The target was the protein component of ribonuclease P, from the Bacteroidota/Chlorobiota group: MNITPITGFGVFRSVLQNGIRTTVGPVGLTVCIAPGPTDSIRIGVGIGKRFARRATARSRMRRLLRESVRMLLPVYEEVLLKIRVDAIVILWKSNLNRAADIRLQDVFPCVKAAFDVSMQRLSRHADPQNV

The starting design was a 94-residue minibinder: QIEYNLSKEQLPVLLELLEDFLDDDDDDEEFFYSEDNDGDVEFFLVGNNDDDDDDDKTVSLFVIANDDSDILFSMEMSFKEARELIERIKEILS

Every structure here was modelled, and every effect on binding is a computed judgement of the interface rather than a measurement.

The binder laid its strands across the target. Its F31 and Y33 followed the target's G44 to G48 stretch, while its F44 and F62 met a target helix carrying F9, F12 and L16. Around these, acidic binder residues paired with the target's R21, K49, R62, R66 and K93.

## Variant 1: positions 35, 44 and 62

Swapping E to D at position 35, F to L at 44 and F to P at 62 was expected to lower affinity sharply. The binder's E35 had touched the target's R50 and F51, and both phenylalanines had covered its F12 and L16. No reliable binding arrangement remained. Proline suits a strand poorly, though its effect was not isolated.

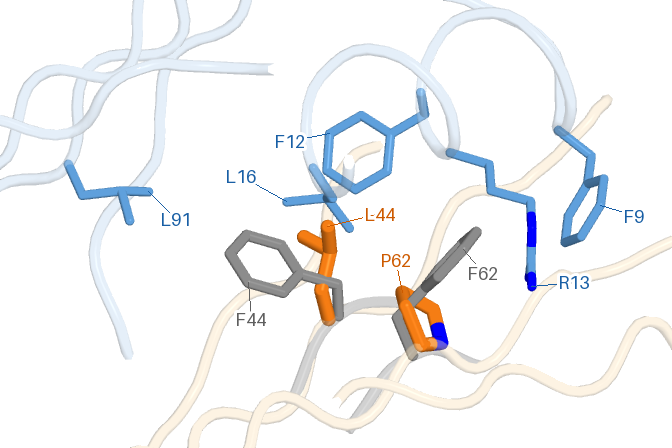
F to P at 62 and F to L at 44, laid onto the earlier pose near target F9, F12 and L16, with old side chains gray, new ones orange and target residues blue. Each close-up shows one of several predicted models, with close polar atoms joined by dashes; the text counts only contacts that most of the models share.

## Variant 2: positions 30, 31 and 62

Applied to the starting design, E to M at position 30, F to T at 31 and F to Y at 62 strongly disfavored predicted binding, leaving the placement uncertain. Methionine could not keep E30's salt bridge with the target's R66, and threonine offered far less surface to its F12, V45 and V89. Either might have contributed, as might the tyrosine.

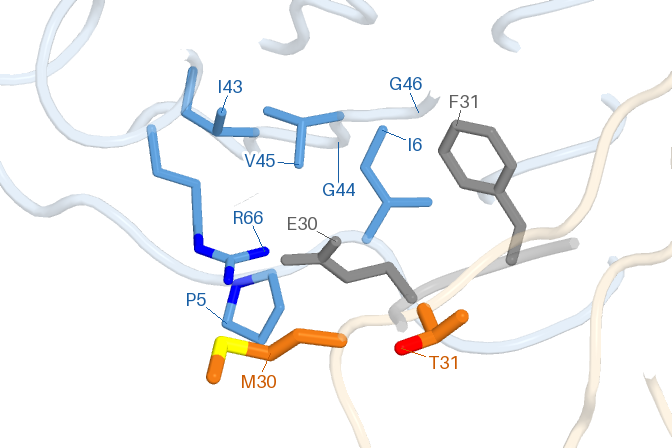
E to M at 30 and F to T at 31, laid onto the earlier pose near target P5, V45 and R66.

## Variant 3: positions 31, 42 and 62

With F to Y at position 31, E to R at 42 and F to V at 62, modelled affinity fell steeply. The binder's E42 had paired with the target's R21 and K93, which arginine would probably repel, and valine removed a ring from the target's helix. With no dependable model of the complex, these causes could not be separated.

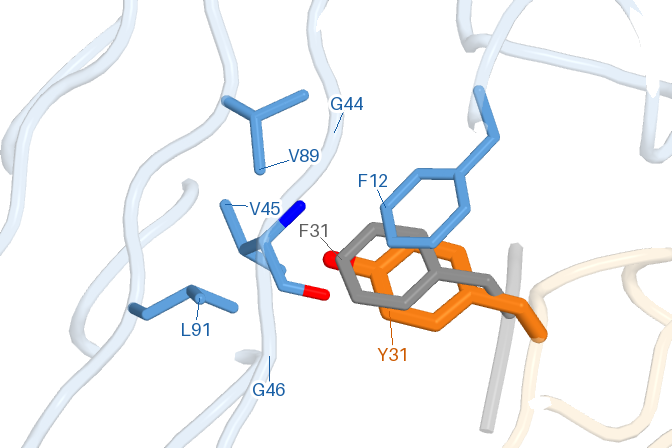
F to Y at 31, with target F12, V45, V89 and L91.

## Variant 4: position 33

The variant with Y to Q at position 33 was a weaker predicted binder, with no settled placement. The tyrosine had lain against the target's I47, G48 and L91. A flexible, polar glutamine probably covered that surface less well than a flat ring.

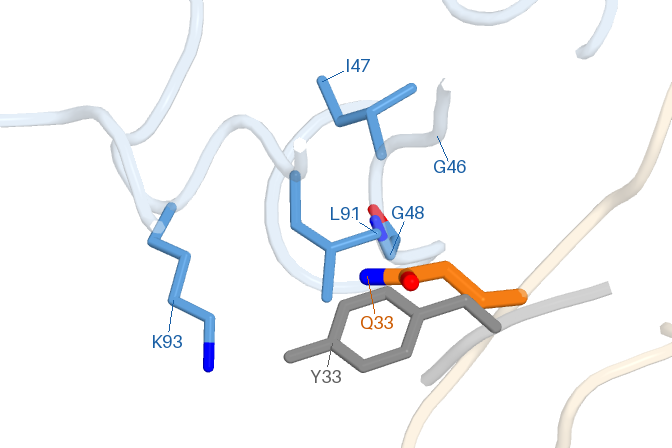
Y to Q at 33, with target I47, G48 and L91.

## Variant 5: positions 31, 35 and 44

The computed consequence of F to Y at position 31, E to F at 35 and F to W at 44 was weakened binding. The swaps removed an acid beside the target's R50 and enlarged both rings touching its F12. Crowding was plausible, but the model was too uncertain to show it.

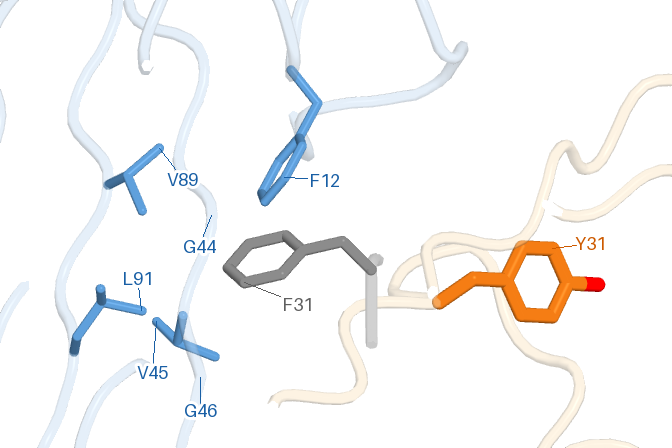
F to Y at 31, with target F12, G44, V45 and V89.

## Variant 6: position 66

Swapping N to D at position 66 was expected to lower affinity. This binder loop residue had only grazed the target's K93. An acid near a lysine might seem helpful, yet no trustworthy arrangement emerged, and the contacts did not explain why.

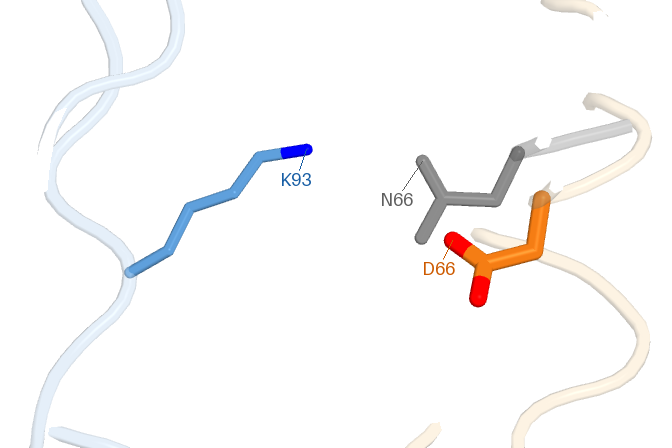
N to D at 66, with target K93.

## Variant 7: positions 28, 30 and 44

Together, D to Y at position 28, E to H at 30 and F to L at 44 disfavored modelled binding and left the docking unresolved. The binder's D28 had made no lasting contact. Losing E30's charge near the target's R66, or F44's ring against its F12, may have mattered, but neither was tested alone.

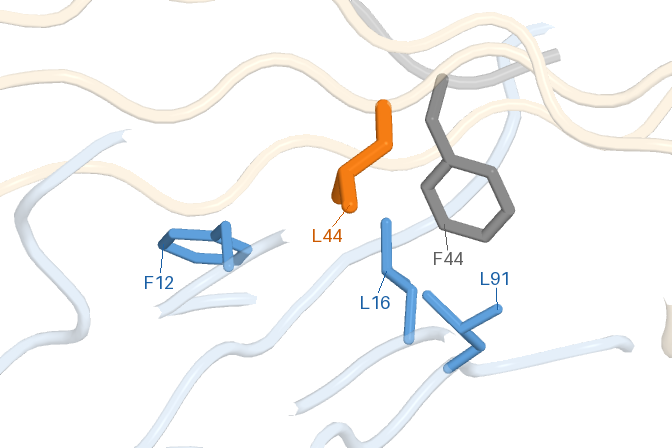
F to L at 44, with target F12, L16 and L91.

## Variant 8: position 74

With S to T at position 74, predicted affinity fell. The serine, on the binder's fourth strand, had hydrogen-bonded to the target's R13. Threonine kept the hydroxyl, so its extra methyl may have fitted poorly, though no firm model was available to confirm this.

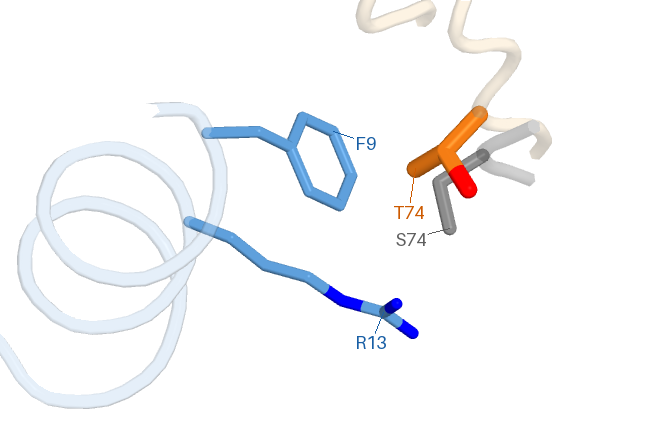
S to T at 74, with target F9 and R13.

## Variant 9: positions 20, 30 and 69

The variant with D to S at position 20, E to Q at 30 and S to G at 69 was a much stronger predicted binder and became the best design so far. The binder's position 20 gave up its salt bridge to the target's K49, and position 69 its hydrogen bond to R21. Position 30 moved from the target's P5 and R66 to T7.

Elsewhere, the binder's E29 took over the bridge to target R66, its E16 gained one to R58, and its F31 exchanged L91 for I6. Its F44 lost touch with target L16. This resettling may explain the gain, which could not be credited to any one swap. All three were carried forward.

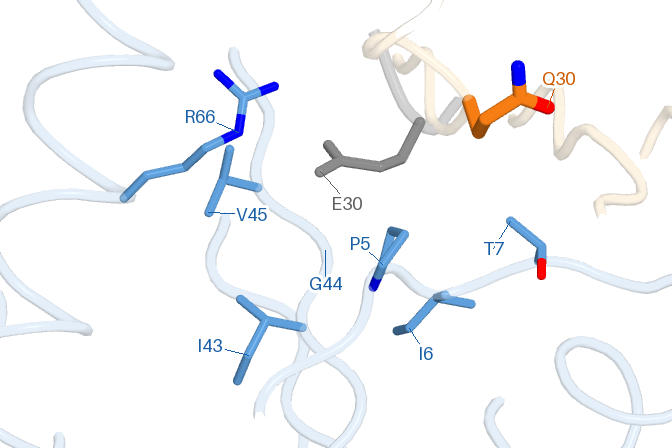
E to Q at 30, with target P5, T7 and R66.

## Variant 10: position 76

The predicted consequence of E to D at position 76 was greatly weakened binding. Glutamate had rested against the target's F9, whereas the shorter aspartate paired with its R13, and the binder shifted. The binder's E16 lost the target's K49 and R58, and its D25 picked them up. The new salt bridges apparently did not compensate for the displacement.

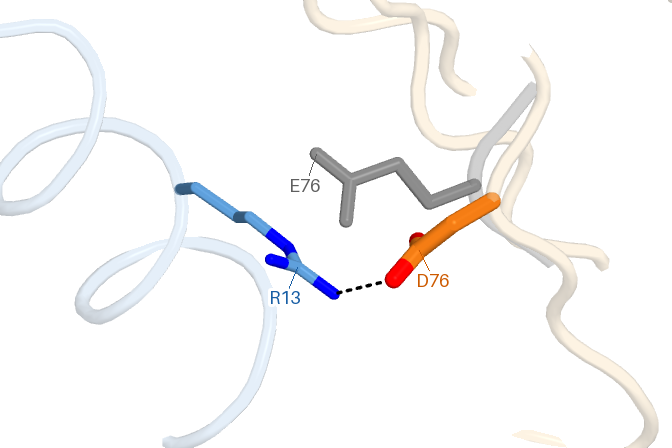
E to D at 76 beside target R13, with the old binder laid onto the new pose.

## Variant 11: position 34

Swapping S to H at position 34 was expected to lower affinity sharply. Serine had hydrogen-bonded to the backbone of the target's K49, while histidine merely leaned on that residue. Other contacts formed, but the binder's E16 and E29 lost their bridges to target R58 and R66. A small hydroxyl seemed better suited to approaching the backbone.

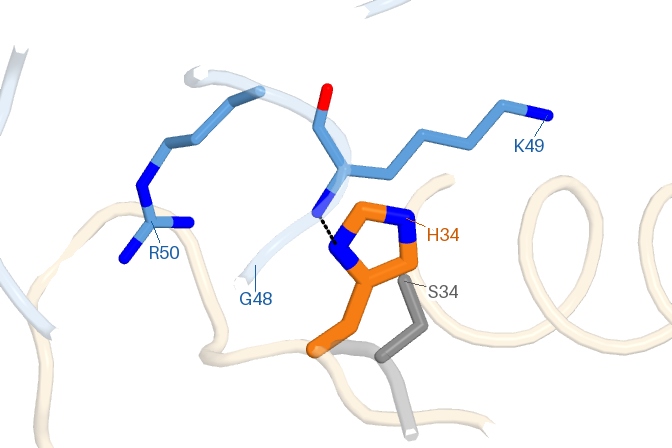
S to H at 34, with target G48, K49 and R50.

## Variant 12: positions 29, 62 and 74

Applied to the best design so far, E to I at position 29, F to R at 62 and S to A at 74 strongly disfavored computed binding, with no credible docking. Isoleucine could not bridge to the target's R62 and R66, and arginine put a positive charge by its F12, R13 and L16. Both were plausible causes. The replaced serine had touched target F9.

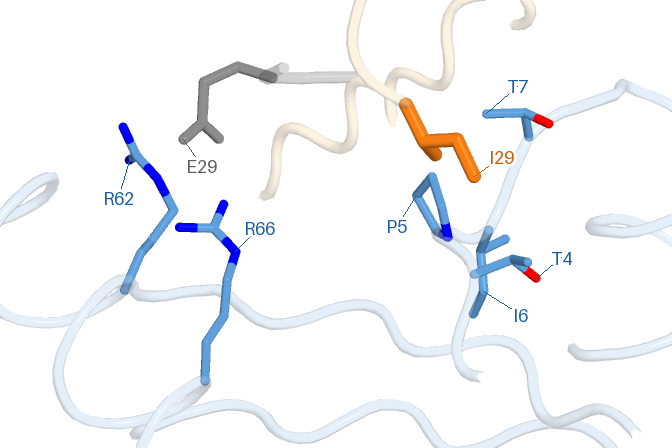
E to I at 29, laid onto the earlier pose near target R62 and R66.

## Variant 13: position 33

With Y to L at position 33, modelled affinity dropped steeply and the placement became unreliable. Tyrosine had covered the target's G46, I47, G48 and L91. Since both leucine and glutamine fared poorly, hydrophobicity alone seemed insufficient. Glycines leave the backbone exposed, which may favor a flat ring.

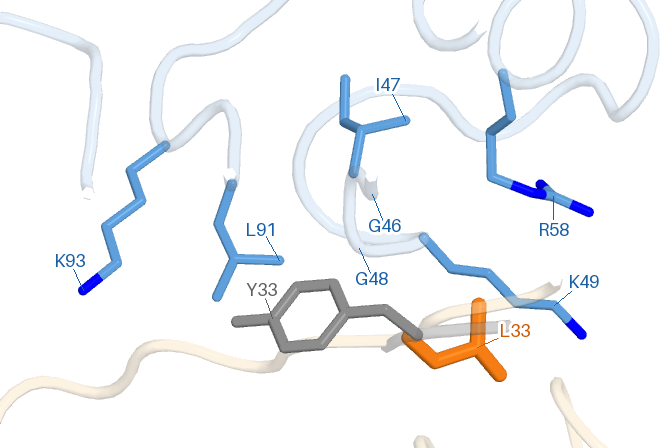
Y to L at 33, with target G46, I47, G48 and L91.

## Variant 14: positions 31, 33 and 44

The variant with F to H at position 31, Y to L at 33 and F to W at 44 was a far weaker predicted binder, without a well-defined complex. Histidine brought polarity to the site by the target's I6, F12 and V89. However, the leucine had been very costly alone, so this revealed little about the other swaps.

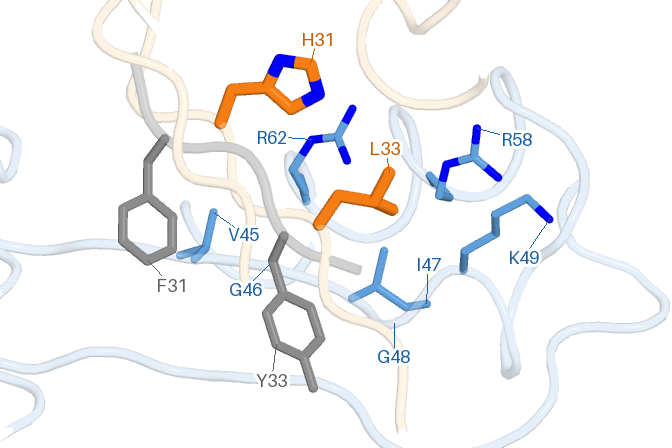
Y to L at 33 and F to H at 31, with target V45, G46, I47 and G48.

## Variant 15: position 20

The computed consequence of S to E at position 20 was strengthened binding, and the swap was kept in the best design so far. Serine, on the binder's first helix, had made no lasting contact. Glutamate formed a salt bridge with the target's R58, and the binder's F32 came to rest against target R62. The original aspartate had paired with target K49, so length as well as charge probably helped reach R58.

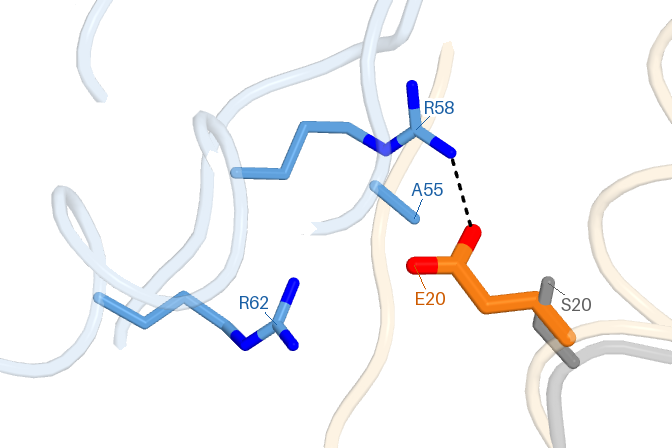
S to E at 20, with target A55, R58 and R62.

## Variant 16: positions 33, 34 and 60

Swapping Y to F at position 33, S to A at 34 and S to G at 60 was expected to lower affinity greatly. Phenylalanine kept most of the tyrosine's contacts, but alanine lost the hydrogen bond to the target's K49 backbone, and glycine only brushed its F9. The binder's E16 also lost target R58. The missing bond echoed variant 11, without being isolated here.

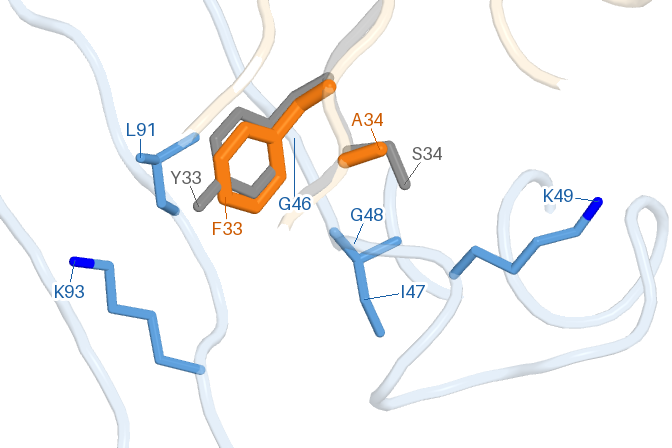
Y to F at 33 and S to A at 34, with target I47, G48, K49 and L91.

## Variant 17: position 74

Applied to the best design so far, S to Y at position 74 disfavored predicted binding. Tyrosine touched the target's F9 as serine had, but the binder's E76 lost that contact and its E42 lost the bridge to target R21. Together with the threonine result, this suggested little room for added bulk.

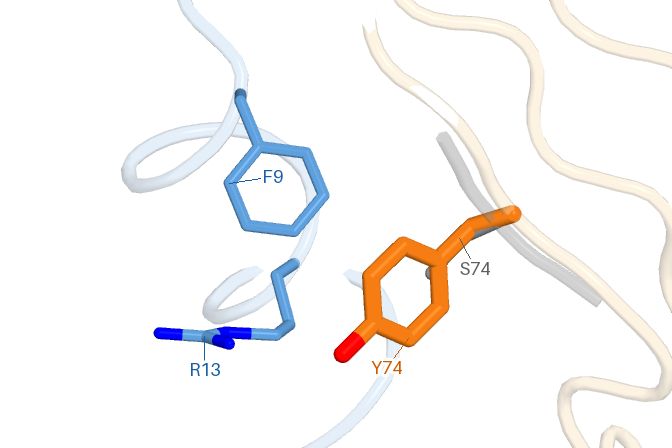
S to Y at 74, with target F9 and R13.

## Variant 18: position 48

With N to G at position 48, modelled affinity roughly held, and the swap was not kept. Either loop residue only skimmed the target's T7 and G8, suggesting that the side chain contributed little. The binder's E42 lost its bridge to target R21 at no evident cost, so that loss probably did not explain the previous result.

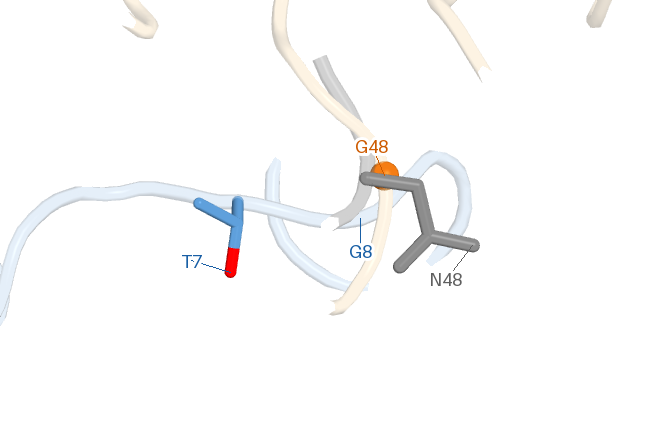
N to G at 48, with target T7 and G8.

## What the target wants

The best design overall was variant 15: QIEYNLSKEQLPVLLELLEEFLDDDDDDEQFFYSEDNDGDVEFFLVGNNDDDDDDDKTVSLFVIANDDGDILFSMEMSFKEARELIERIKEILS

It differed from the start by D to E at position 20, E to Q at 30 and S to G at 69. Its predicted binding was far better, and its interface was modelled with confidence.

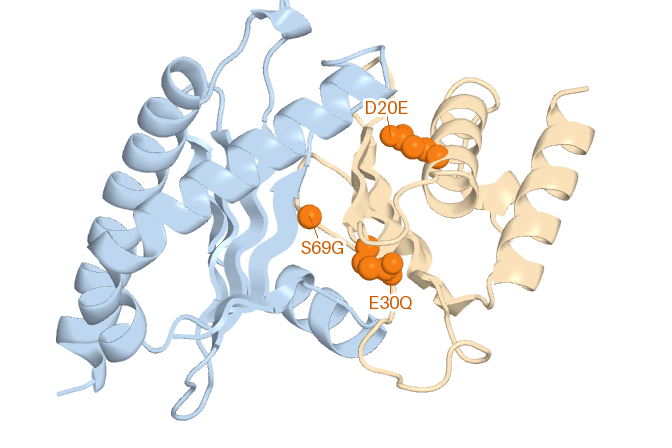
The final complex, with the target pale blue, the binder pale orange and side chains that differ from the start as orange spheres.

The predictions favored an aromatic core: the binder's Y33 over the target's G46 to G48, its F31 and F44 around target F12, and its F62 across target F9, F12, R13 and L16. Only position 33 was tested alone, so the case for the phenylalanines rested on combined swaps.

Around that core, they favored glutamates that reached basic residues, with the binder's E16 and E20 at target R58 and its E29 at target R62 and R66. They also favored serine at binder position 34 for the backbone hydrogen bond, and serine at 74 and glutamate at 76 beside target F9. They argued against replacing the ring at 33 with leucine or glutamine, enlarging 34 or 74, shortening 76, or assuming that any added acid would help, as the aspartate at 66 did not.